Engineer: The target is a HEPN domain-containing protein from Chloroflexota.

Target sequence: MTDPETQTEKHTRLARQLLDDAKHEIAAGDLVQGSEKLWGATSQALMAYCASRGIPHSKYANRRHAAFQLAEQMGNPFIRATFGVAESCHSNFYNDWMEQEHLDGYLPDIEALVNIVLDARAEQ

Starting minibinder: SLSPKERRVRDHYQELAGTFEPEDVAEMAQDAIDFLDADDDDGDDDDDEDKEIVRRAAAIVLAELAAA

Folding the sequences together gives this model.
Amino acid sequence: MTDPETQTEKHTRLARQLLDDAKHEIAAGDLVQGSEKLWGATSQALMAYCASRGIPHSKYANRRHAAFQLAEQMGNPFIRATFGVAESCHSNFYNDWMEQEHLDGYLPDIEALVNIVLDARAEQ
Amino acid sequence: SLSPKERRVRDHYQELAGTFEPEDVAEMAQDAIDFLDADDDDGDDDDDEDKEIVRRAAAIVLAELAAA
Repeated sequence: MTDPETQTEKHTRLARQLLDDAKHEIAAGDLVQGSEKLWGATSQALMAYCASRGIPHSKYANRRHAAFQLAEQMGNPFIRATFGVAESCHSNFYNDWMEQEHLDGYLPDIEALVNIVLDARAEQ
Repeated sequence: SLSPKERRVRDHYQELAGTFEPEDVAEMAQDAIDFLDADDDDGDDDDDEDKEIVRRAAAIVLAELAAA
């Protein structure tokens, strides 16, 4: 089978790879790199979700809207709150303020968020 | 020499370039810039510097990939 990868498949793969990289980096104490990859994994998961529905996904505002809409549709405020954690992880990329204890707690939350979003992409 | 922030950002995109295709690395850099644009207060503070650091780091890394 040599068919090209779809945008949904690409963003799913990128999300999972970034999340896996973040896990290794946070475990190794590379907190700035790891936190940015938690943001990246979240972004890629939302891109996969949006691509599966044929809606815009190239802008941050598109992905934020999708996250909030999904939180409302599922009645799951964890989605909105944890997207905010991902935004803070991106802030940490520039400001280097997060400690190991913060990221050890955030990682499982971000992983859960990524899994929720990727599951939603598959339920088209 | 590079400041600590400049080094972190350059190192991040270099690591991404070792794992992901150039198109994907470019998209990730643009995502970071778009986030900073949404948070920009007046254009003369740290957010503008951060955007330029990302642009420069991504441009250098992507140019190296294209030359390879």

Analyst: Every structure and outcome here is a prediction, and none is measured.

Engineer: Binder Glu52, in helix 3, has no lasting contact with the target. What does p.Glu52Ala do?

Analyst: Predicted binding is essentially unchanged, so the starting design stays the baseline. Ala52 makes no steady contact either, which probably explains the tolerance, although binder Arg8 loses its backbone hydrogen bond to target Gln33.

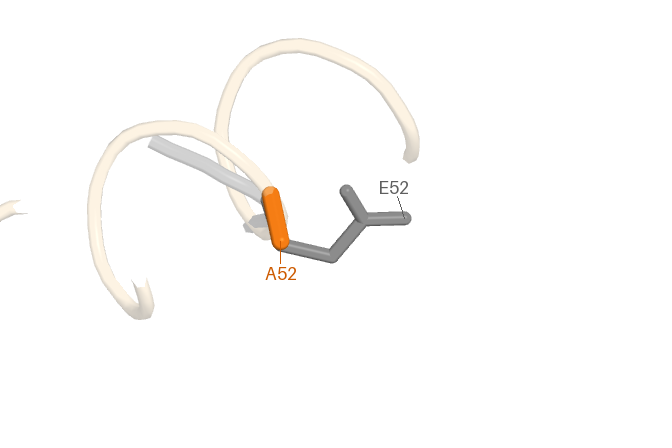
The p.Glu52Ala site, with the old side chain gray and the new orange; target residues, blue in close-ups, are too distant to appear. Throughout, dashed lines are the polar contacts of just the one model drawn; some don't hold up in repeat predictions, and the text doesn't count them.

Engineer: Binder Arg8 rests on target Val32 and hydrogen-bonds with Gln33 and Tyr94, while binder Asp50 lies against that tyrosine. What about p.Arg8Ser with p.Asp50Met?

Analyst: This mutant is expected to be a weaker binder. Met50 still meets target Tyr94, but Ser8 only grazes the target, and binder Leu36 leaves Tyr94. Losing arginine's reach and hydrogen bonds may contribute.

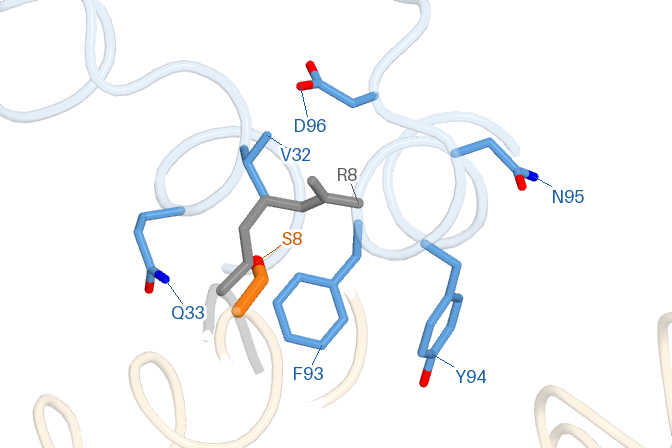
The p.Arg8Ser site with target Val32, Gln33, Phe93 and Tyr94.

Engineer: Binder Leu16 brushes target Leu18 and Lys37. Suppose p.Leu16Phe accompanies p.Asp50Thr, at the contact with target Tyr94?

Analyst: Predicted binding is reduced. The binder cannot be placed reliably, so there are no contacts to explain why.

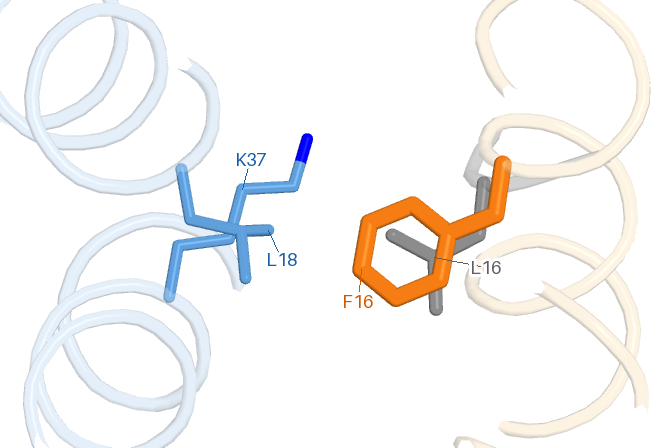
The p.Leu16Phe site with target Leu18 and Lys37.

Engineer: Binder Lys5 leans on target Tyr94, and binder Glu27 skims target Lys10 and His11. How do p.Lys5Gln and p.Glu27Arg fare?

Analyst: The pair is predicted to impair binding. No dependable arrangement emerges, so repulsion between the new arginine and target Lys10 is only a possibility.

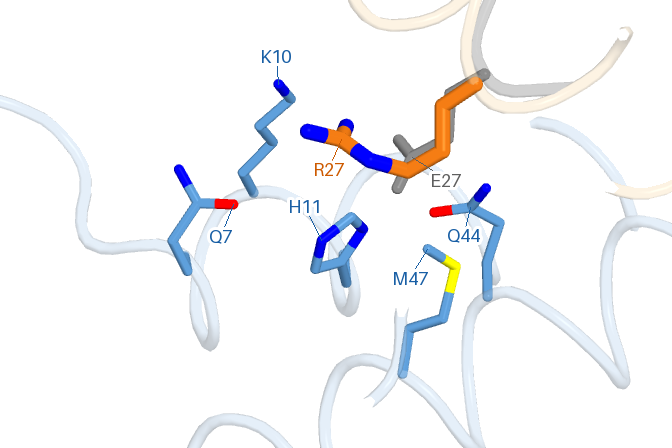
The p.Glu27Arg site with target Lys10, His11 and Gln44.

Engineer: What about p.Arg8Met, at the contact with target Val32, Gln33 and Tyr94, plus p.Glu27Asn, beside target Lys10?

Analyst: By the model, this mutant is less likely to bind, and its placement is uncertain. Both mutations remove a charge, and methionine lacks arginine's hydrogen-bond donors, but their effects cannot be separated.

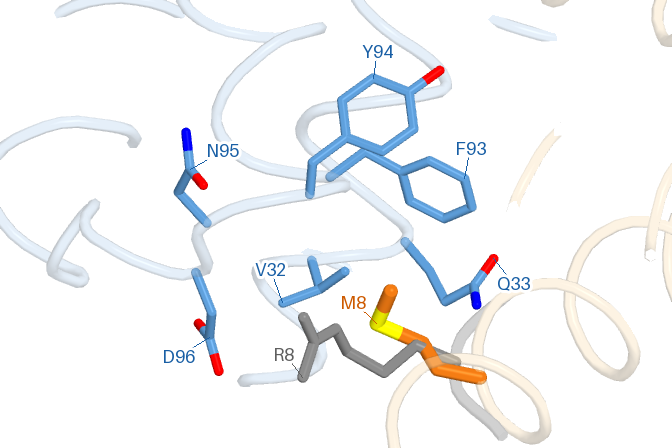
The p.Arg8Met site with target Val32, Gln33, Tyr94 and Asp96.

Engineer: Binder Ala32, in helix 2, scarcely reaches target His90 and Tyr94, and binder Asp47, in helix 3, has no steady partner. What follows from p.Ala32Leu and p.Asp47Glu?

Analyst: Predicted binding is improved, and both enter the baseline. Leu32 settles against target His90 and Phe93, while Glu47 just reaches target Tyr94 and Asn95. Binder Arg8 trades its earlier hydrogen bonds for contact with target Phe93 and a salt bridge to Asp96. Binder Lys51 gains target Tyr94, and binder Phe35 loses target Trp39. Leucine plausibly fills space beside the aromatic rings, though either mutation could contribute.

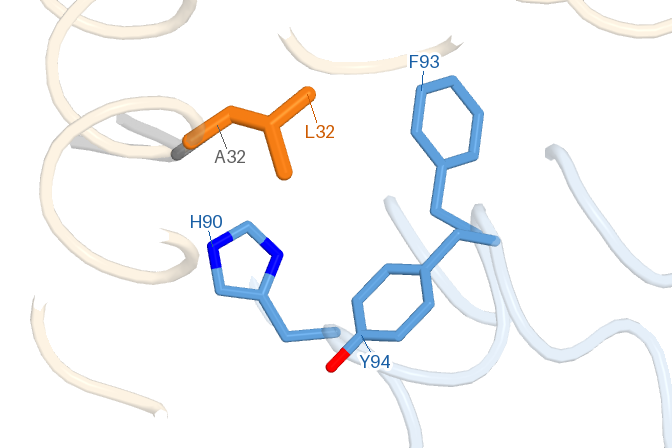
The p.Ala32Leu site with target His90, Phe93 and Tyr94.

Engineer: Binder Val9 touches target Phe93, and binder Phe35 lies against target Tyr60 and His90. What about p.Val9Gln with p.Phe35Asn?

Analyst: This mutant is far less likely to bind, by the model. Its position is unresolved, but making both hydrophobic side chains polar probably undermines packing against the target's rings.

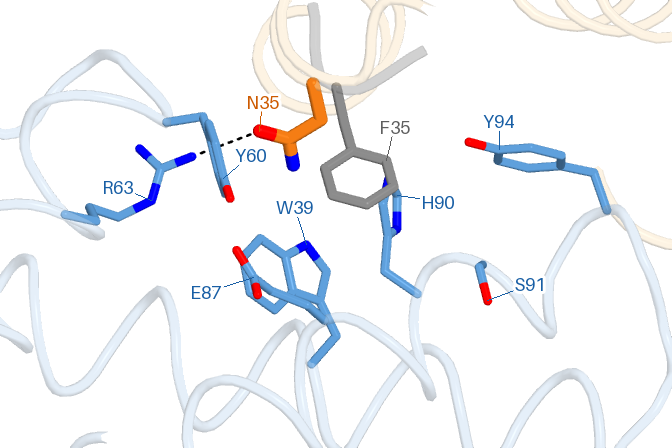
The p.Phe35Asn site with target Trp39, Tyr60 and His90.

Engineer: Binder Thr19, at the end of helix 1, contacts target Gln17. What does p.Thr19Glu do?

Analyst: The mutant is predicted to bind more tightly and becomes the baseline. Glu19 gives up that packing and sits near target Asp21. Like charges would ordinarily repel, so the contacts don't explain the gain.

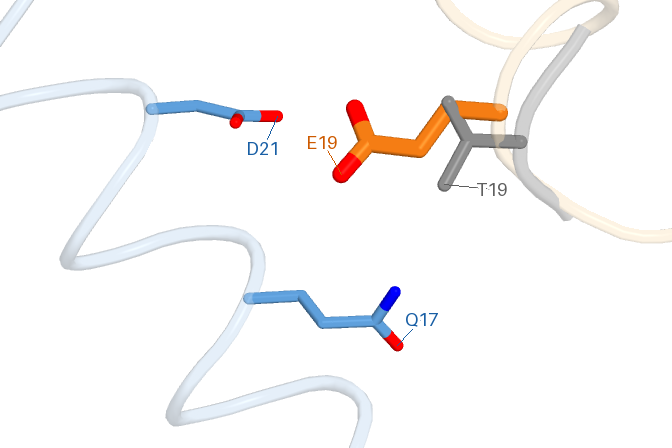
The p.Thr19Glu site with target Gln17 and Asp21.

Engineer: Binder Asp24 forms a salt bridge with target Lys10 and touches Leu14. Binder Val54 meets target Phe93 and Tyr94. How about p.Asp24Trp and p.Val54Met?

Analyst: Predicted binding is greatly reduced. Trp24 lies against target Lys10, His11 and Leu14, and Met54 keeps valine's partners, but binder Leu32 loses target Phe93. The missing salt bridge or crowding around Phe93 could be responsible.

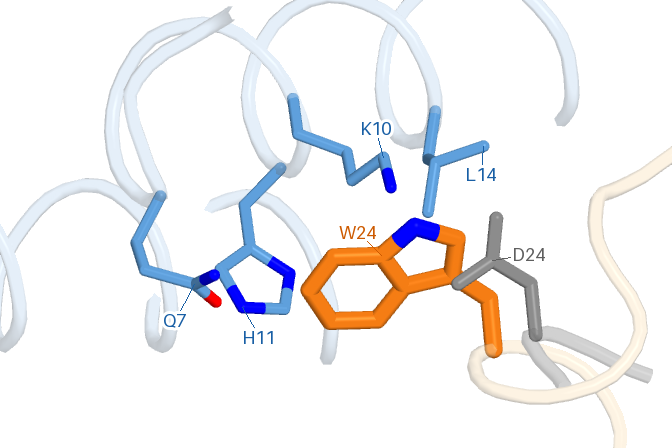
The p.Asp24Trp site with target Lys10, His11 and Leu14.

Engineer: Binder Ile60, in helix 3, has no persistent target contact. And p.Ile60Arg?

Analyst: Predicted binding stays about level, and the baseline stands. Arg60 finds no partner either, probably because it lies outside the interface.

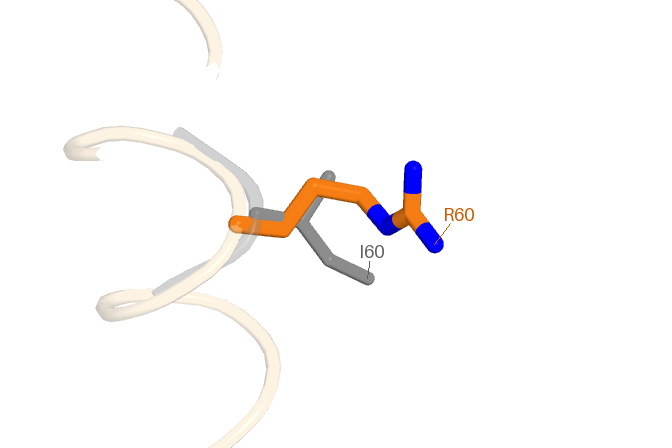
The p.Ile60Arg site, with no target residue near enough to draw.

Engineer: Binder Glu15 forms a salt bridge with target Lys37, close to the like-charged Glu25. What if p.Glu15His joins p.Phe35Leu, at the contact with target Tyr60 and His90?

Analyst: A much weaker binder is expected. His15 hydrogen-bonds to target Glu25 and Lys37, and Leu35 keeps its partners and adds target Trp39. Other contacts form too, although binder Glu47 slips off target Tyr94. Losing the charge pair or the ring may matter, but the contacts don't account for so large a drop.

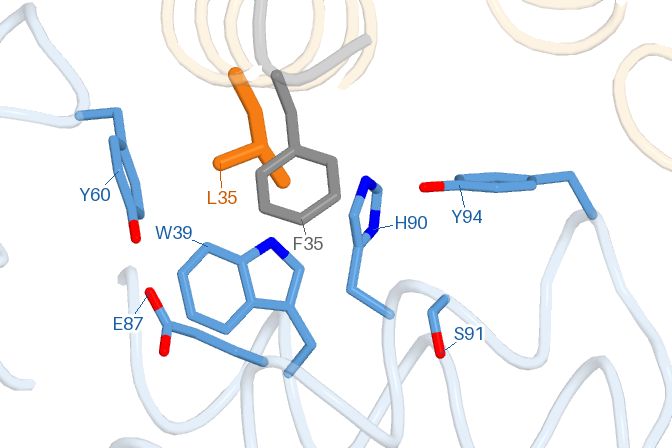
The p.Phe35Leu site with target Trp39, Tyr60 and His90.

Engineer: Binder Arg8 now engages target Val32, Phe93 and Asp96. Binder Phe20, in a loop, covers target Leu14, Gln17 and Leu18. What do p.Arg8Pro and p.Phe20Ile do?

Analyst: They are predicted to impair binding. Pro8 makes just a backbone hydrogen bond to target Gln33, and Ile20 retains only target Leu14, though binder Glu19 gains a hydrogen bond to target Gln17. The lost packing and salt bridge are likely costs, and proline may strain helix 1.

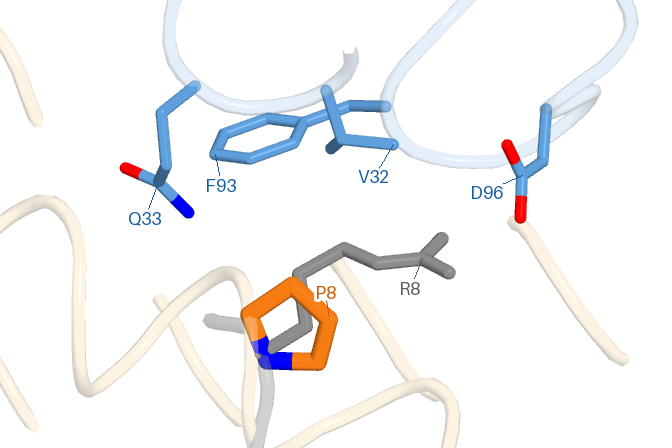
The p.Arg8Pro site with target Val32, Gln33, Phe93 and Asp96.

Engineer: Binder Glu15 pairs with target Lys37, which binder Leu16 lightly touches. What about p.Glu15Thr with p.Leu16Phe?

Analyst: Predicted binding is sharply reduced, and no trustworthy placement emerges. Phenylalanine may be too bulky here, consistent with the earlier Phe16 mutant, but threonine also removes the charge that pairs with target Lys37.

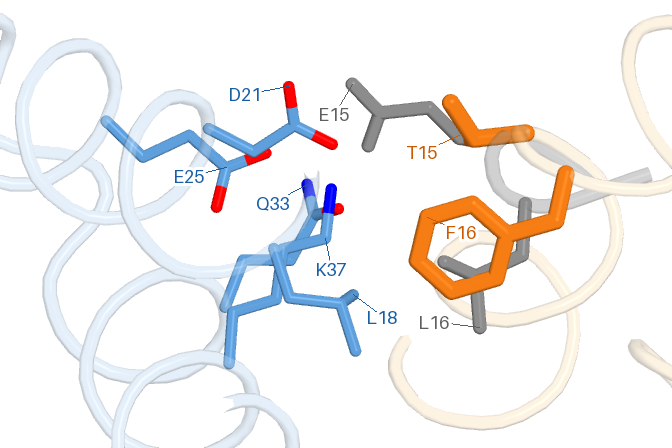
The p.Glu15Thr and p.Leu16Phe mutant laid onto the baseline's pose, with target Leu18, Glu25 and Lys37.

Engineer: Binder Met28 grazes target Leu14, Leu18 and Gln44, while binder Phe35 meets target Tyr60 and His90. How do p.Met28Ile and p.Phe35Tyr fare?

Analyst: This mutant is predicted to bind much more weakly. Ile28 contacts target Leu18, Tyr35 keeps the ring's partners and adds target Trp39, and new polar contacts form. However, binder Glu47 loses target Tyr94, and binder Glu15 nears the like-charged target Asp30. Branched isoleucine might shift helix 2, but the cause is unclear.

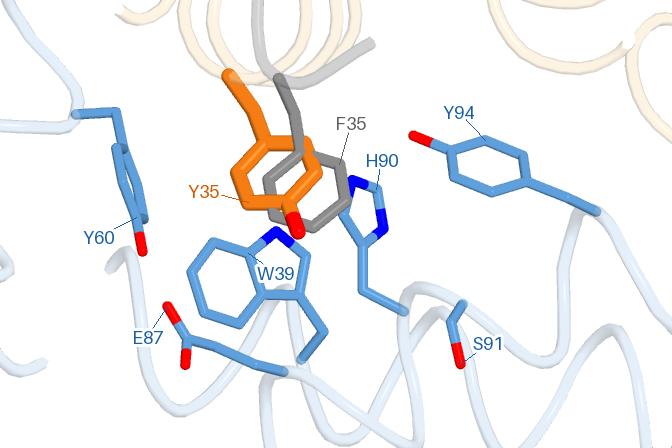
The p.Phe35Tyr site with target Trp39, Tyr60 and His90.

Engineer: Binder Leu36 and Glu47 both rest against target Tyr94. What happens with p.Leu36Trp and p.Glu47Leu?

Analyst: The model makes binding far less likely. Trp36 stays on target Tyr94, but Leu47 disengages. The salt bridges from binder Arg8 and Asp24 disappear, and binder Leu32 loses target Phe93, suggesting a disturbance across the interface.

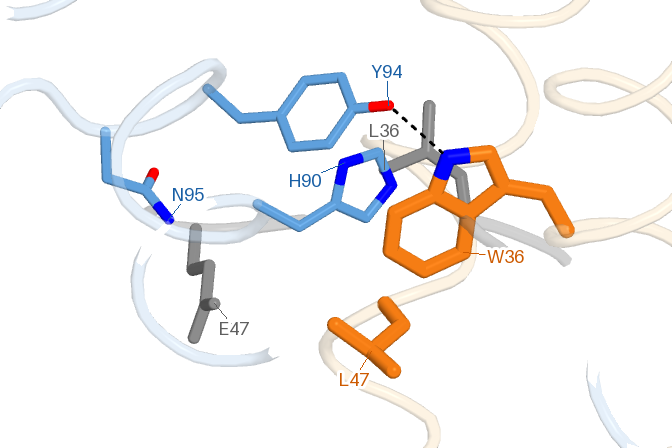
The p.Leu36Trp and p.Glu47Leu sites with target His90, Tyr94 and Asn95.

Engineer: Binder Leu16 skims target Leu18 and Lys37, and binder Phe35 sits against target Tyr60 and His90. What about p.Leu16Met with p.Phe35Tyr?

Analyst: Together they are predicted to improve binding, and both join the baseline. Met16 lies along target Lys37, and Tyr35 keeps the ring's partners. Binder Met28 gains target Leu14 and binder Asp50 gains target Tyr94, while losses include binder Glu15's salt bridge. Flexible methionine may suit lysine's hydrocarbon stem, though neither mutation is isolated. Tyr35 is evidently acceptable in this setting, which casts suspicion on Ile28 in the earlier pairing.

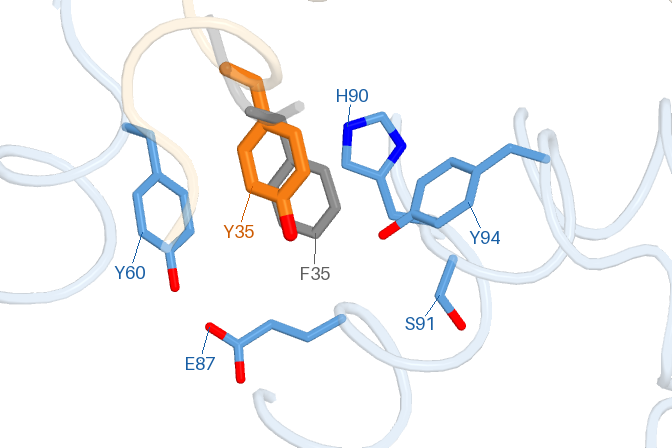
The p.Phe35Tyr site with target Tyr60, Glu87 and His90.

Engineer: Binder Asp34, in helix 2, has no steady target partner. What does p.Asp34Glu do?

Analyst: Predicted binding is reduced. Glu34 keeps the charge and also lacks a partner, so the contacts offer no explanation.

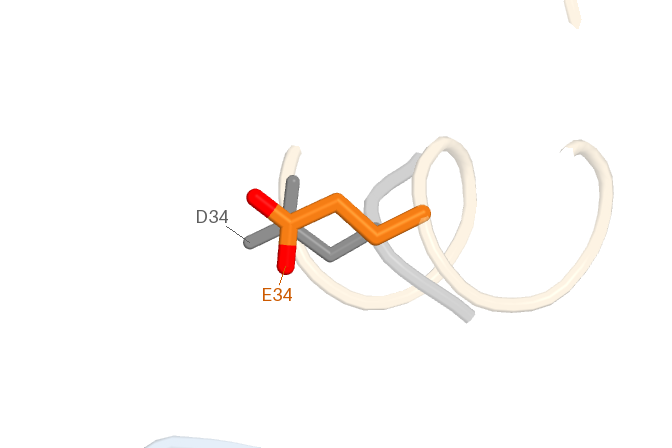
The p.Asp34Glu site, with no target residue near enough to draw.

Engineer: Binder His12 nestles among target Gln33, Glu36, Lys37 and Phe93, and binder Tyr35 meets target Tyr60 and His90. How about p.His12Tyr with p.Tyr35Phe?

Analyst: The mutant is expected to be a weaker binder. Both positions keep their partners, and Phe35 adds target Glu87. Despite gains elsewhere, binder Met16, Asp50 and Val54 lose target Lys37, Tyr94 and Phe93, respectively. The larger Tyr12 may displace its neighbours, or the hydroxyl of binder Tyr35 may matter.

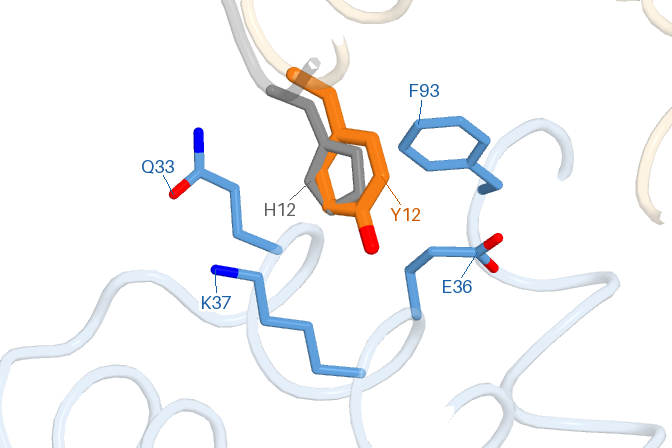
The p.His12Tyr site with target Gln33, Glu36, Lys37 and Phe93.

Engineer: Which design comes out best overall?

Analyst: The one carrying p.Leu16Met, p.Thr19Glu, p.Ala32Leu, p.Phe35Tyr and p.Asp47Glu. Its predicted binding is greatly improved over the start, and its interface is modelled with confidence.

Final sequence: SLSPKERRVRDHYQEMAGEFEPEDVAEMAQDLIDYLDADDDDGDDDEDEDKEIVRRAAAIVLAELAAA

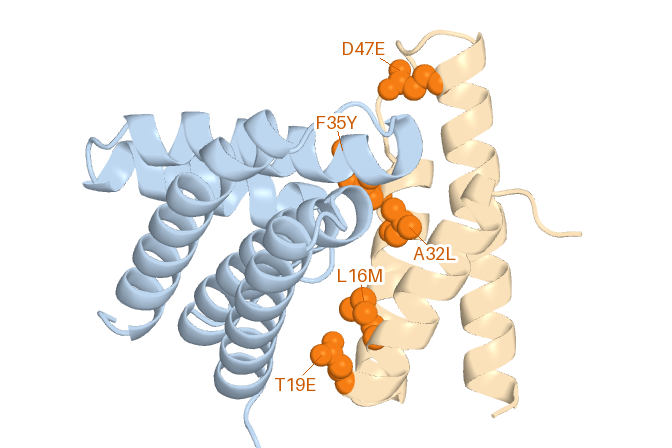
The whole final complex, with the target pale blue, the binder pale orange and side chains that differ from the start as orange spheres.

Engineer: What does this target want from a binder?

Analyst: The predictions favor close packing around the target's aromatic residues. Binder Val9, Leu32, Leu36 and Val54 supply moderately sized hydrophobic side chains for target Phe93 and Tyr94, with binder Glu47, Asp50 and Lys51 also lining that tyrosine. A ring at binder position 35 appears to suit target Tyr60 and His90. Binder Phe20 covers target Leu14 and Leu18, while binder His12 and the flexible Met16 meet target Lys37.

They also favor complementary charges: binder Arg8 for target Asp96, binder Asp24 and Glu27 for target Lys10, and binder Asp31 for target Arg63. Binder Glu19 and Asp34 are preferred for reasons the contacts don't reveal.

On the binder, the predictions discourage replacing Arg8, removing the acids at 15, 24, 27 or 47, putting bulky rings at 16, 24 or 36, and giving up the rings at 20 or 35. Tyr12 and Ile28 are also suspect. These cautions all come from paired mutations, so each is tentative for any single position.